The starting design is a 126-residue nanobody (VHH) that sits against its target, a Crinkler effector N-terminal domain-containing protein from Glomeraceae, using its CDR2 and CDR3 loops.

Target sequence: MANTLTLNCLVIPSAEPESVTRHSITTLKISTNETVDQLRPMIKERWPSLFENILPTNFILRKIDSGVVITISDQISQYNNRQGQRGEEMFPYQLISRHFPQQPPNDKIHIIVEI

Starting design: QVQLVESGGGLVQAGDSLRLSCAASGRGFSDYAMGWFRQALGKEREFVAVINGSGGSTYYTDSVKGRFTISRDNAKNTVYLQMNSLKPEDTAVYYCARFEFGLIIDGYNEDLYDYWGQGTQVTVSS

A model of the two together, with the target as the first chain:
Amino acid sequence: MANTLTLNCLVIPSAEPESVTRHSITTLKISTNETVDQLRPMIKERWPSLFENILPTNFILRKIDSGVVITISDQISQYNNRQGQRGEEMFPYQLISRHFPQQPPNDKIHIIVEI
Amino acid sequence: QVQLVESGGGLVQAGDSLRLSCAASGRGFSDYAMGWFRQALGKEREFVAVINGSGGSTYYTDSVKGRFTISRDNAKNTVYLQMNSLKPEDTAVYYCARFEFGLIIDGYNEDLYDYWGQGTQVTVSS
């Protein structure tokens, strides 16, 4: 059964991860029967200037299983300090259900967008 | 437009309990985290508690942790603050506020709230 999920995404420029703020977060709605590739235009729509010169193959979507955090600084610290737990890369051809078969807890970041 | 209306304040004795309510108008209530702030006479407004859009995650300032409980009923567009073991230092005007998104990240920061209620007075006598 296809379900619409609410997924919280955080954009992290890999060269300057400490420049990230809470404004780098967006919430997207997507069906479990759509592909990961369908997330890209939704993300670009949120920040069109940031992605103006970034090719689709130059940003990586990564599923993470982080805990709930209270500050954006703690979120970045968890991302930077995750040895062997950086999260699973989400490839464009995969169905959303491959990574999120049902609605994940909506109190955390689900996807990191590395650019 | 969103309007927030607090109720439930009053005069109570130290050790008593009180429950505040905040009714929200408008659409999309469950898409937004909600917070409670308070301002004592002559002091800066301070963060009390925040709850995420679904109600699954909460965060509290240290001085109320274990005594206060924030909750929400998304079917009624209402957020609550249950205040137990009240102390005179809890005396303040309590405000509910709507955060800019559904997560509680940086939810202690009052500058990130886009709508505020009028406040309700809570007075705790010793």
């Amino acid at each position: 059964m296809a379900n619409t999920l609410t997924l919280n995404c955080l954009v992290i420029p890999s060269a300057e991860p400490e420049s990230v703020t809470r404004h780098s977060i967006t919430t997207l709605k997507i069906s479990t029967n759509e592909t990961v590739d369908q997330l890209r235009p939704m993300i670009k729509e949120r920040w069109p200037s940031l992605f103006e010169n970034i090719l689709p193959t130059n940003f990586i979507l990564r599923k993470i299983d982080s805990g709930v955090v209270i500050t954006i600084s703690d979120q970045i610290s968890q991302y930077n300090n995750r040895q062997g737990q950086r999260g699973e890369e989400m490839f464009p051809y995969q169905l959303i259900s491959r990574h999120f078969p049902q609605q994940p807890p909506n109190d955390k970041i689900h996807i990191i967008v590395e650019i | 437009q969103v309007q927030l209306v607090e109720s439930g304040g009053g005069l109570v004795q130290a050790g008593d309990s009180l429950r505040l309510s905040c009714a929200a108008s408008g659409r999309g209530f469950s898409d937004y985290a909600m917070g409670w702030f308070r301002q004592a006479l002559g002091k800066e407004r301070e963060f009390v508690a925040v709850i995420n859009g679904s109600g699954g995650s909460t965060y509290y300032t240290d001085s109320v942790k274990g005594r206060f409980t924030i909750s929400r009923d998304n079917a009624k567009n209402t957020v609550y603050l249950q205040m137990n073991s009240l102390k005179p230092e809890d005396t303040a005007v309590y405000y509910c506020a709507r955060f800019e998104f559904g997560l509680i990240i940086d939810g202690y920061n009052e500058d990130l709230y886009d709508y505020w209620g009028q406040g309700t007075q809570v007075t705790v006598s010793s």

Numbering is sequential along each chain rather than by an antibody scheme. In the binder's CDR3, Leu103, Ile104 and Ile105 cover a largely hydrophobic surface that includes target Val69, Ile70, Ile72 and Ile109, while binder Glu100 forms a salt bridge with target Arg22. In CDR2, Asn52, Ser54 and Ser57 hydrogen-bond to the target loop carrying Asn106 and Asp107.

All structures and binding effects here are computed, not measured. Each mutant is made from, and compared with, the best design so far, called the template.

## Mutant 1: Phe101Tyr

What does adding a hydroxyl with Phe101Tyr do in CDR3?

Prediction: The mutant ranks worse. Phe101 rests against target Arg22, but the tyrosine version cannot be placed reliably. The site may have little room for a longer, more polar side chain.

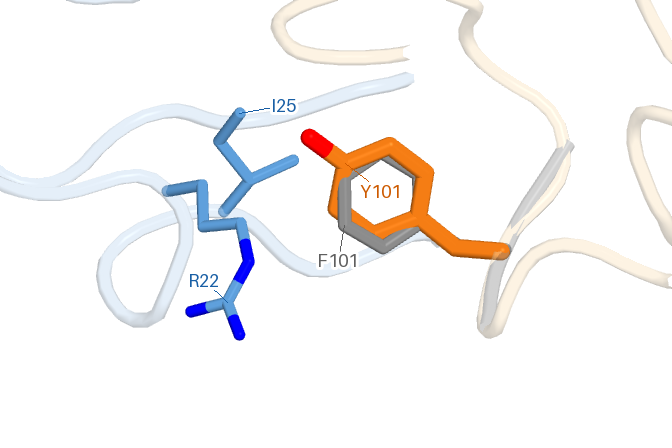
Phe101Tyr overlaid on the template's pose, with the old side chain gray, the new one orange, and target Arg22 and Ile25 blue. Dashes in these pictures mark polar contacts in a single prediction; a bond that most other predictions lack is treated as absent in the text.

## Mutant 2: Ile105Tyr and Leu112Glu

How do Ile105Tyr and Leu112Glu fare together in CDR3?

Prediction: They rank worse. Ile105 nestles among target Val69, Thr71 and Ile72, and binder Leu112 leans on target Arg22. The mutant's position is uncertain, and either the bulky ring or the new charge could be responsible.

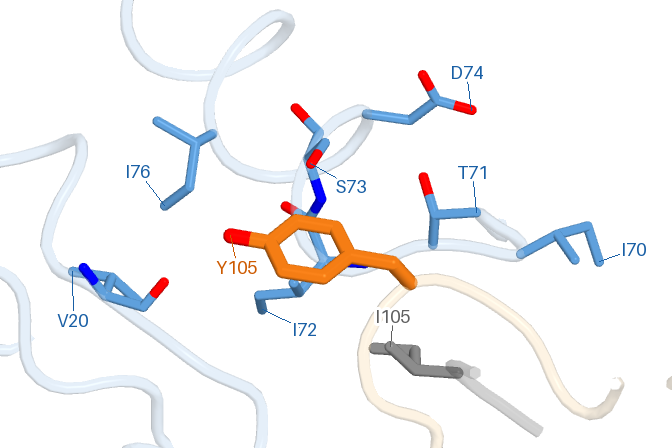
Ile105Tyr overlaid on the template's pose, near target Ile70, Thr71 and Ile72.

## Mutant 3: Gly102Ser and Leu112Ala

What follows from Gly102Ser and Leu112Ala in CDR3?

Prediction: This mutant ranks far better and becomes the template. Gly102 has no steady contact, whereas serine lies against target Asn106 and hydrogen-bonds to its backbone. Binder Ser54 gains a backbone hydrogen bond to the same residue, and Ala112 keeps leucine's contact with target Arg22. The new hydroxyl plausibly anchors CDR3, though this pair alone cannot assign the credit.

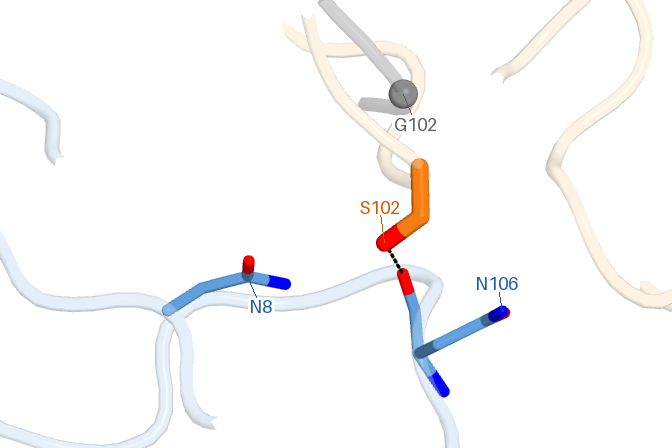
Gly102Ser beside target Asn8 and Asn106.

## Mutant 4: Ser57Gly and Leu103Pro

What if Ser57Gly in CDR2 accompanies Leu103Pro in CDR3?

Prediction: The result ranks far worse, with no dependable placement. Glycine lacks the hydroxyl that Ser57 offers target Asp107. Leu103 contacts target Asn8, Asp107 and Ile109 and shares a backbone hydrogen bond with target Asn106. Proline, rigid and without an amide hydrogen, could disrupt that arrangement, so both changes are suspect.

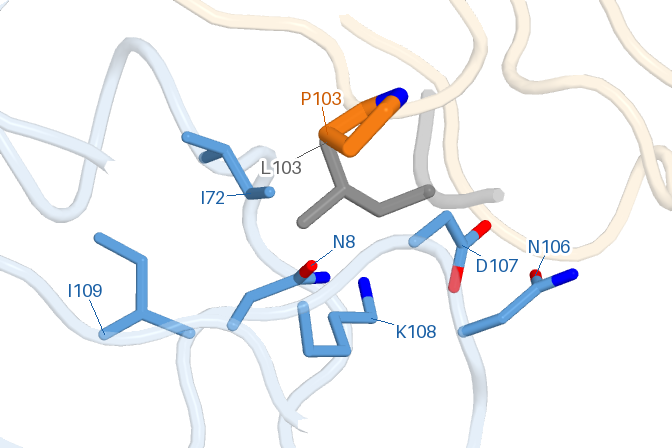
Leu103Pro among target Asn8, Asn106, Asp107 and Ile109.

## Mutant 5: Ser102Asn

How does a larger polar group, Ser102Asn, compare in CDR3?

Prediction: It ranks worse. Serine hydrogen-bonds to the backbone of target Asn106, while asparagine only grazes target Asn8 and Asn106. Binder Ser54 also loses its backbone bond. Despite new contacts from binder Phe101 and Leu103, the amide seems to fit less well than the hydroxyl.

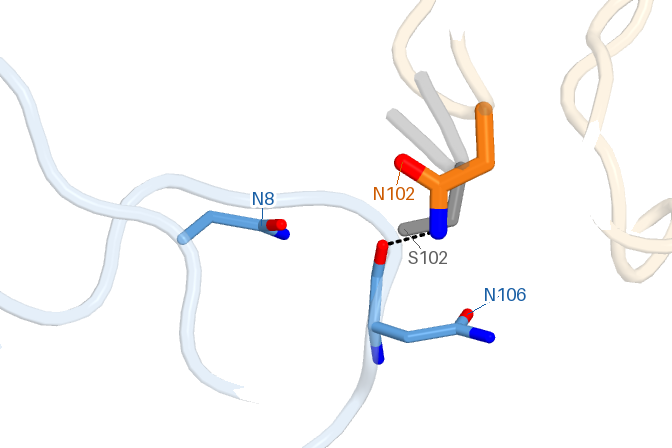
Ser102Asn with target Asn8 and Asn106.

## Mutant 6: Asp31Tyr and Phe101Leu

Where do Asp31Tyr in CDR1 and Phe101Leu in CDR3 leave the design?

Prediction: It ranks worse. In this template, Asp31 forms a salt bridge with target Lys29, which tyrosine trades for a hydrogen bond to target Thr27. Binder Phe101 now rests on target Ile25, which leucine scarcely reaches. Contacts with target Asn106 also thin out, and either change may contribute.

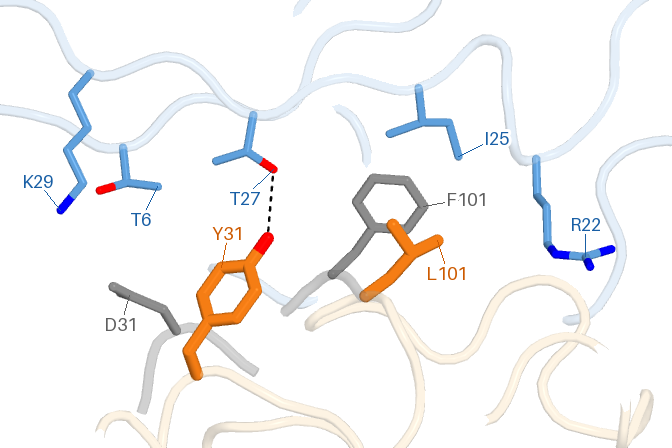
Asp31Tyr and Phe101Leu near target Ile25, Thr27 and Lys29.

## Mutant 7: Ser102Gly

What happens when Ser102Gly returns glycine to CDR3 while Ala112 stays?

Prediction: The mutant ranks far worse. Serine's contacts with target Asn106 vanish, as do binder Ser54's backbone bond and binder Ile104's contact with target Val68. This isolates Ser102 and suggests that it drives the earlier gain, perhaps by steadying the loop.

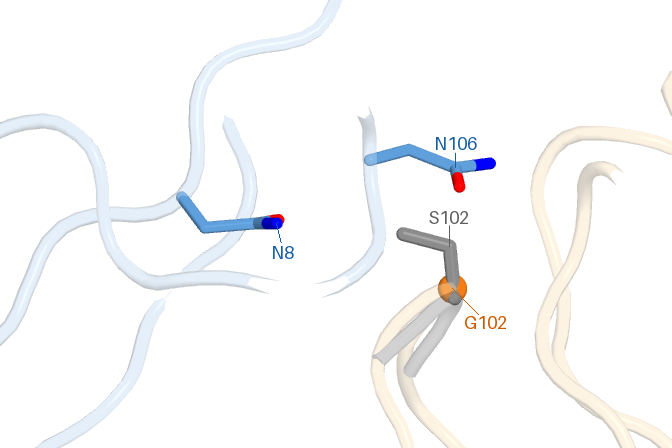
Ser102Gly beside target Asn8 and Asn106.

## Mutant 8: Asn52Ser

What does shortening a CDR2 side chain with Asn52Ser do?

Prediction: It ranks better and is carried forward. Asparagine hydrogen-bonds to target Asn106 and touches target Asp107, and serine keeps only the latter contact. The contacts do not explain the gain, though a smaller residue may ease crowding.

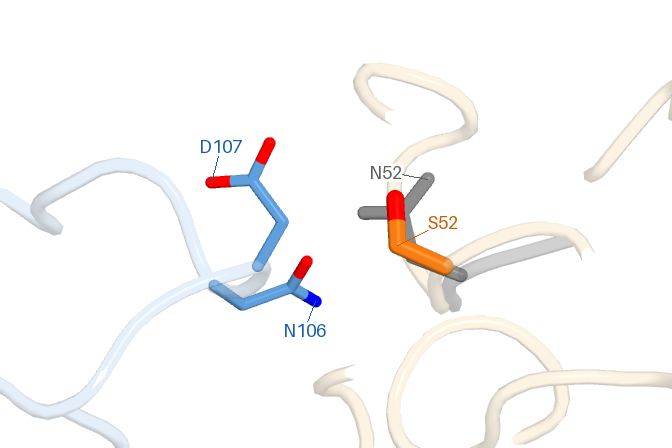
Asn52Ser next to target Asn106 and Asp107.

## Mutant 9: Ser54Asp

How does CDR2 respond to a negative charge from Ser54Asp?

Prediction: The design ranks far worse. Ser54 hydrogen-bonds to target Asn106 through both backbone and side chain, while aspartate holds no lasting contact. Losses spread to the binder's salt bridge with target Lys29 and contacts with target Asn8 and Ile109. Repulsion from nearby target Asp107 is a plausible cause.

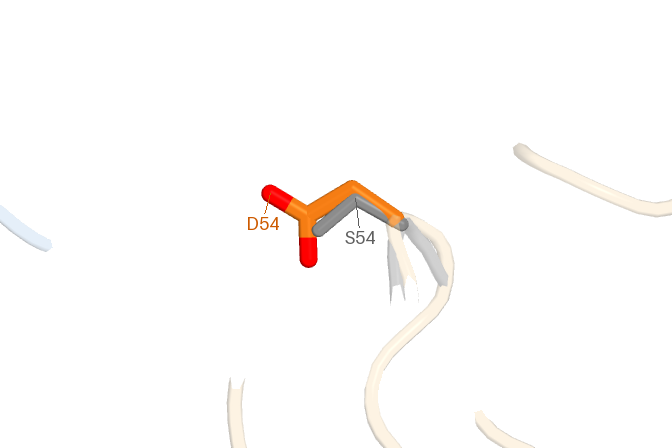
Ser54Asp with the template overlaid on the mutant's pose and no target residue close enough to draw.

## Mutant 10: Gly53Pro and Phe101Asn

What comes of pairing Gly53Pro in CDR2 with Phe101Asn in CDR3?

Prediction: The pair ranks far worse, and its binding geometry is unresolved. In the template, Gly53 brushes target Asn106 and binder Phe101 covers target Ile25. Proline may distort the turn, and asparagine may be too polar for isoleucine, but their effects cannot be separated.

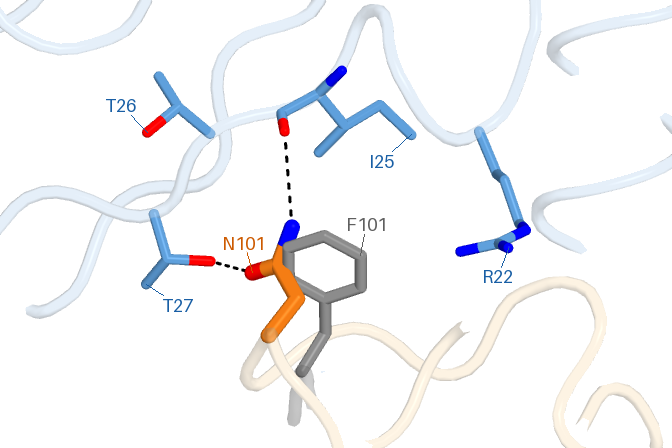
Phe101Asn near target Arg22, Ile25, Thr26 and Thr27.

## Mutant 11: Ser54Ala

What is the effect of removing a CDR2 hydroxyl with Ser54Ala?

Prediction: Alanine ranks worse. It keeps the backbone hydrogen bond to target Asn106 but loses the side-chain one. The hydroxyl therefore appears useful, although removing it costs less than introducing aspartate.

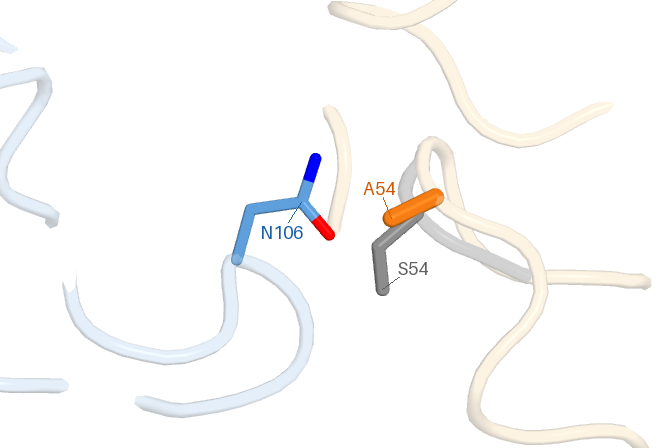
Ser54Ala beside target Asn106.

## Mutant 12: Tyr59Leu and Asn109Leu

How do Tyr59Leu in CDR2 and Asn109Leu in CDR3 compare with the template?

Prediction: They rank about the same, so the template stays. Leu59 meets target Ile70 as tyrosine does, suggesting that nonpolar contact is enough there. Either residue at binder position 109 only skims target Arg22. Other shifts may cancel: binder Asp111 gains a salt bridge to that arginine, while binder Tyr108 leaves target Ile70.

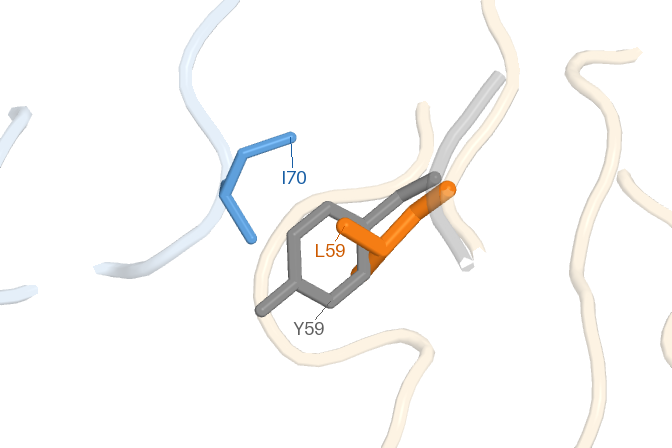
Tyr59Leu against target Ile70.

## Mutant 13: Ile104Leu

What does moving a side-chain branch with Ile104Leu do in CDR3?

Prediction: Leucine ranks better and joins the template. Isoleucine touches target Val68 and Ile70, leucine only the latter, and binder Tyr108 loses contact with target Thr71. These losses do not account for the gain, which may reflect a more comfortable hydrophobic fit.

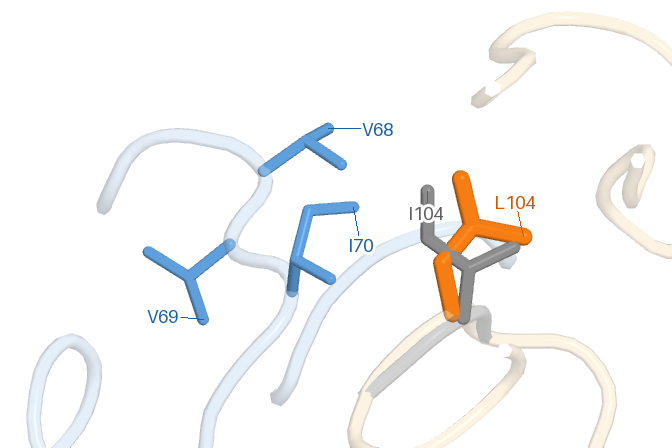
Ile104Leu alongside target Val68, Val69 and Ile70.

## Mutant 14: Ser102Asp and Ala112Leu

What if CDR3 takes Ser102Asp and Ala112Leu together?

Prediction: The mutant ranks far worse and cannot be positioned with confidence. Ser102 now hydrogen-bonds to target Asn8 as well as the backbone of target Asn106, while binder Ala112 touches target Arg22. Because the starting design accommodates Leu112, a carboxylate in serine's snug site is the likelier cause, though it is not isolated.

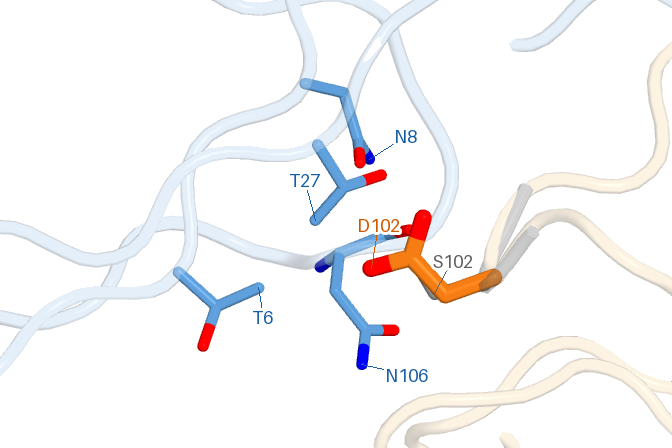
Ser102Asp overlaid on the template's pose, near target Thr6, Asn8, Thr27 and Asn106.

## Mutant 15: Ser57His and Glu100Tyr

How do two rings, Ser57His in CDR2 and Glu100Tyr in CDR3, fare?

Prediction: Together they rank far worse, leaving no trustworthy model of the complex. Ser57 hydrogen-bonds to target Asp107, and binder Glu100 pairs with target Arg22. Tyrosine cannot supply that salt bridge and histidine may crowd the target loop, so either could matter.

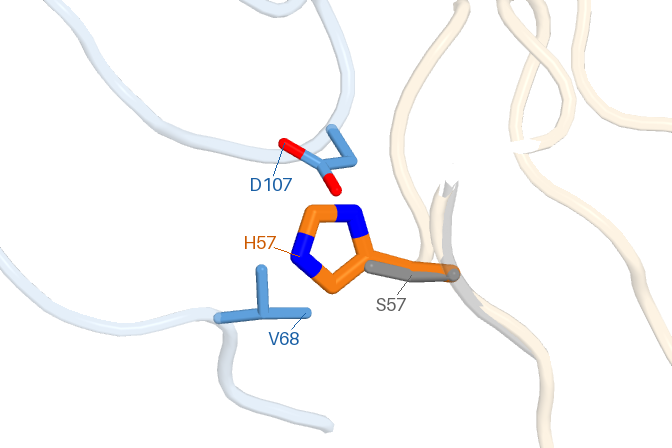
Ser57His overlaid on the template's pose, near target Val68 and Asp107.

## Mutant 16: Ser57Tyr

What does Ser57Tyr do on its own in CDR2?

Prediction: It ranks worse. The ring lies against target Val68 and Asp107 but gives up serine's hydrogen bond to the aspartate. Binder Ser52 and Ser54 bond there instead, and Ser54 loses its side-chain bond to target Asn106. The added surface apparently does not repay this rearrangement.

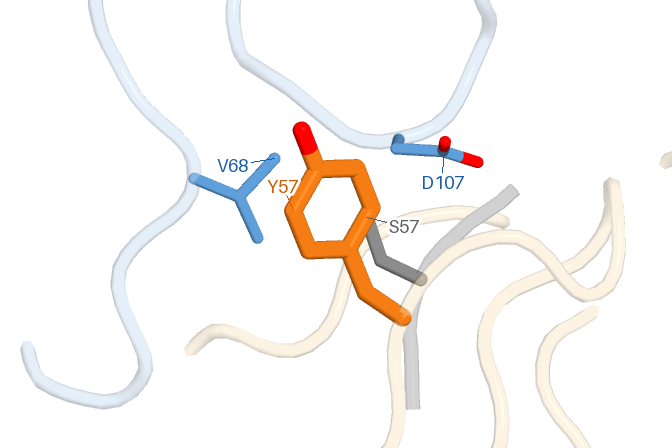
Ser57Tyr with target Val68 and Asp107.

## Mutant 17: Tyr59Asp

What happens when Tyr59Asp swaps a CDR2 ring for an acid?

Prediction: This change ranks far worse. Aspartate still touches target Ile70, but binder Tyr108 no longer does, and binder Asp106 trades its salt bridge with target Arg22 for contacts with target Ile72. Since the mutant containing Leu59 holds its rank, the likely problem is charge against a hydrophobic surface.

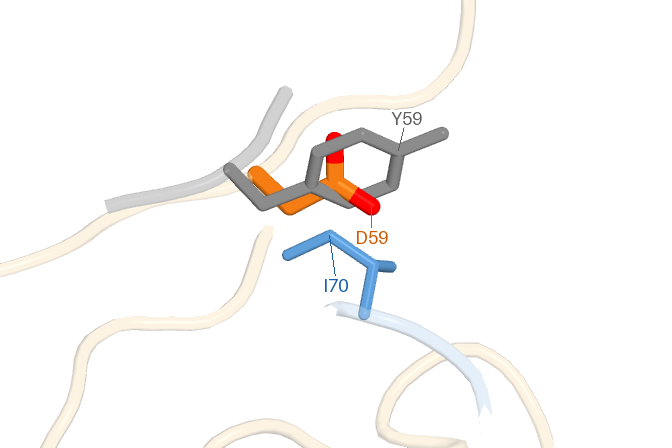
Tyr59Asp against target Ile70.

## What the predictions favor

The best design is mutant 13, which carries Asn52Ser, Gly102Ser, Ile104Leu and Leu112Ala. It ranks far better than the start, and its interface is predicted with confidence.

Final design: QVQLVESGGGLVQAGDSLRLSCAASGRGFSDYAMGWFRQALGKEREFVAVISGSGGSTYYTDSVKGRFTISRDNAKNTVYLQMNSLKPEDTAVYYCARFEFSLLIDGYNEDAYDYWGQGTQVTVSS

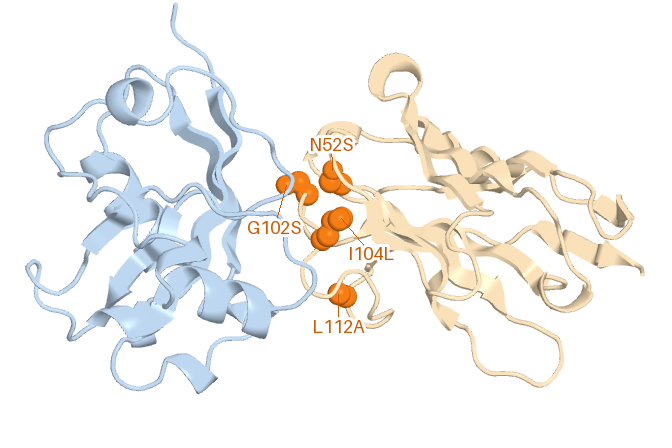
The final complex, with the target pale blue, the binder pale orange and the side chains that differ from the start as orange spheres.

The predictions favor a hydrophobic center in CDR3. Binder Leu103 lies against target Asn8 and Asp107 through Ile109, binder Leu104 against target Ile70, and binder Ile105 among target Ile25, Val69, Ile72 and Ile109. Beside them, the preference is for phenylalanine at binder position 101, over target Ile25, and tyrosine or possibly leucine at binder position 59, over target Ile70.

Around target Asn106 and Asp107, small neutral hydrogen-bonding side chains do best. Serine is preferred at binder positions 52, 54, 57 and especially 102, where it links target Asn8 and the backbone of target Asn106. Acidic residues suit sites with a positive partner: binder Asp31 faces target Lys29, and binder Glu100 and Asp106 face target Arg22.

The predictions argue against acids at binder positions 54 and 59, glycine or asparagine at 102, and tyrosine at 57 or 101. Aspartate at 102 and proline at 53 or 103 also look risky, though each appears only alongside another change.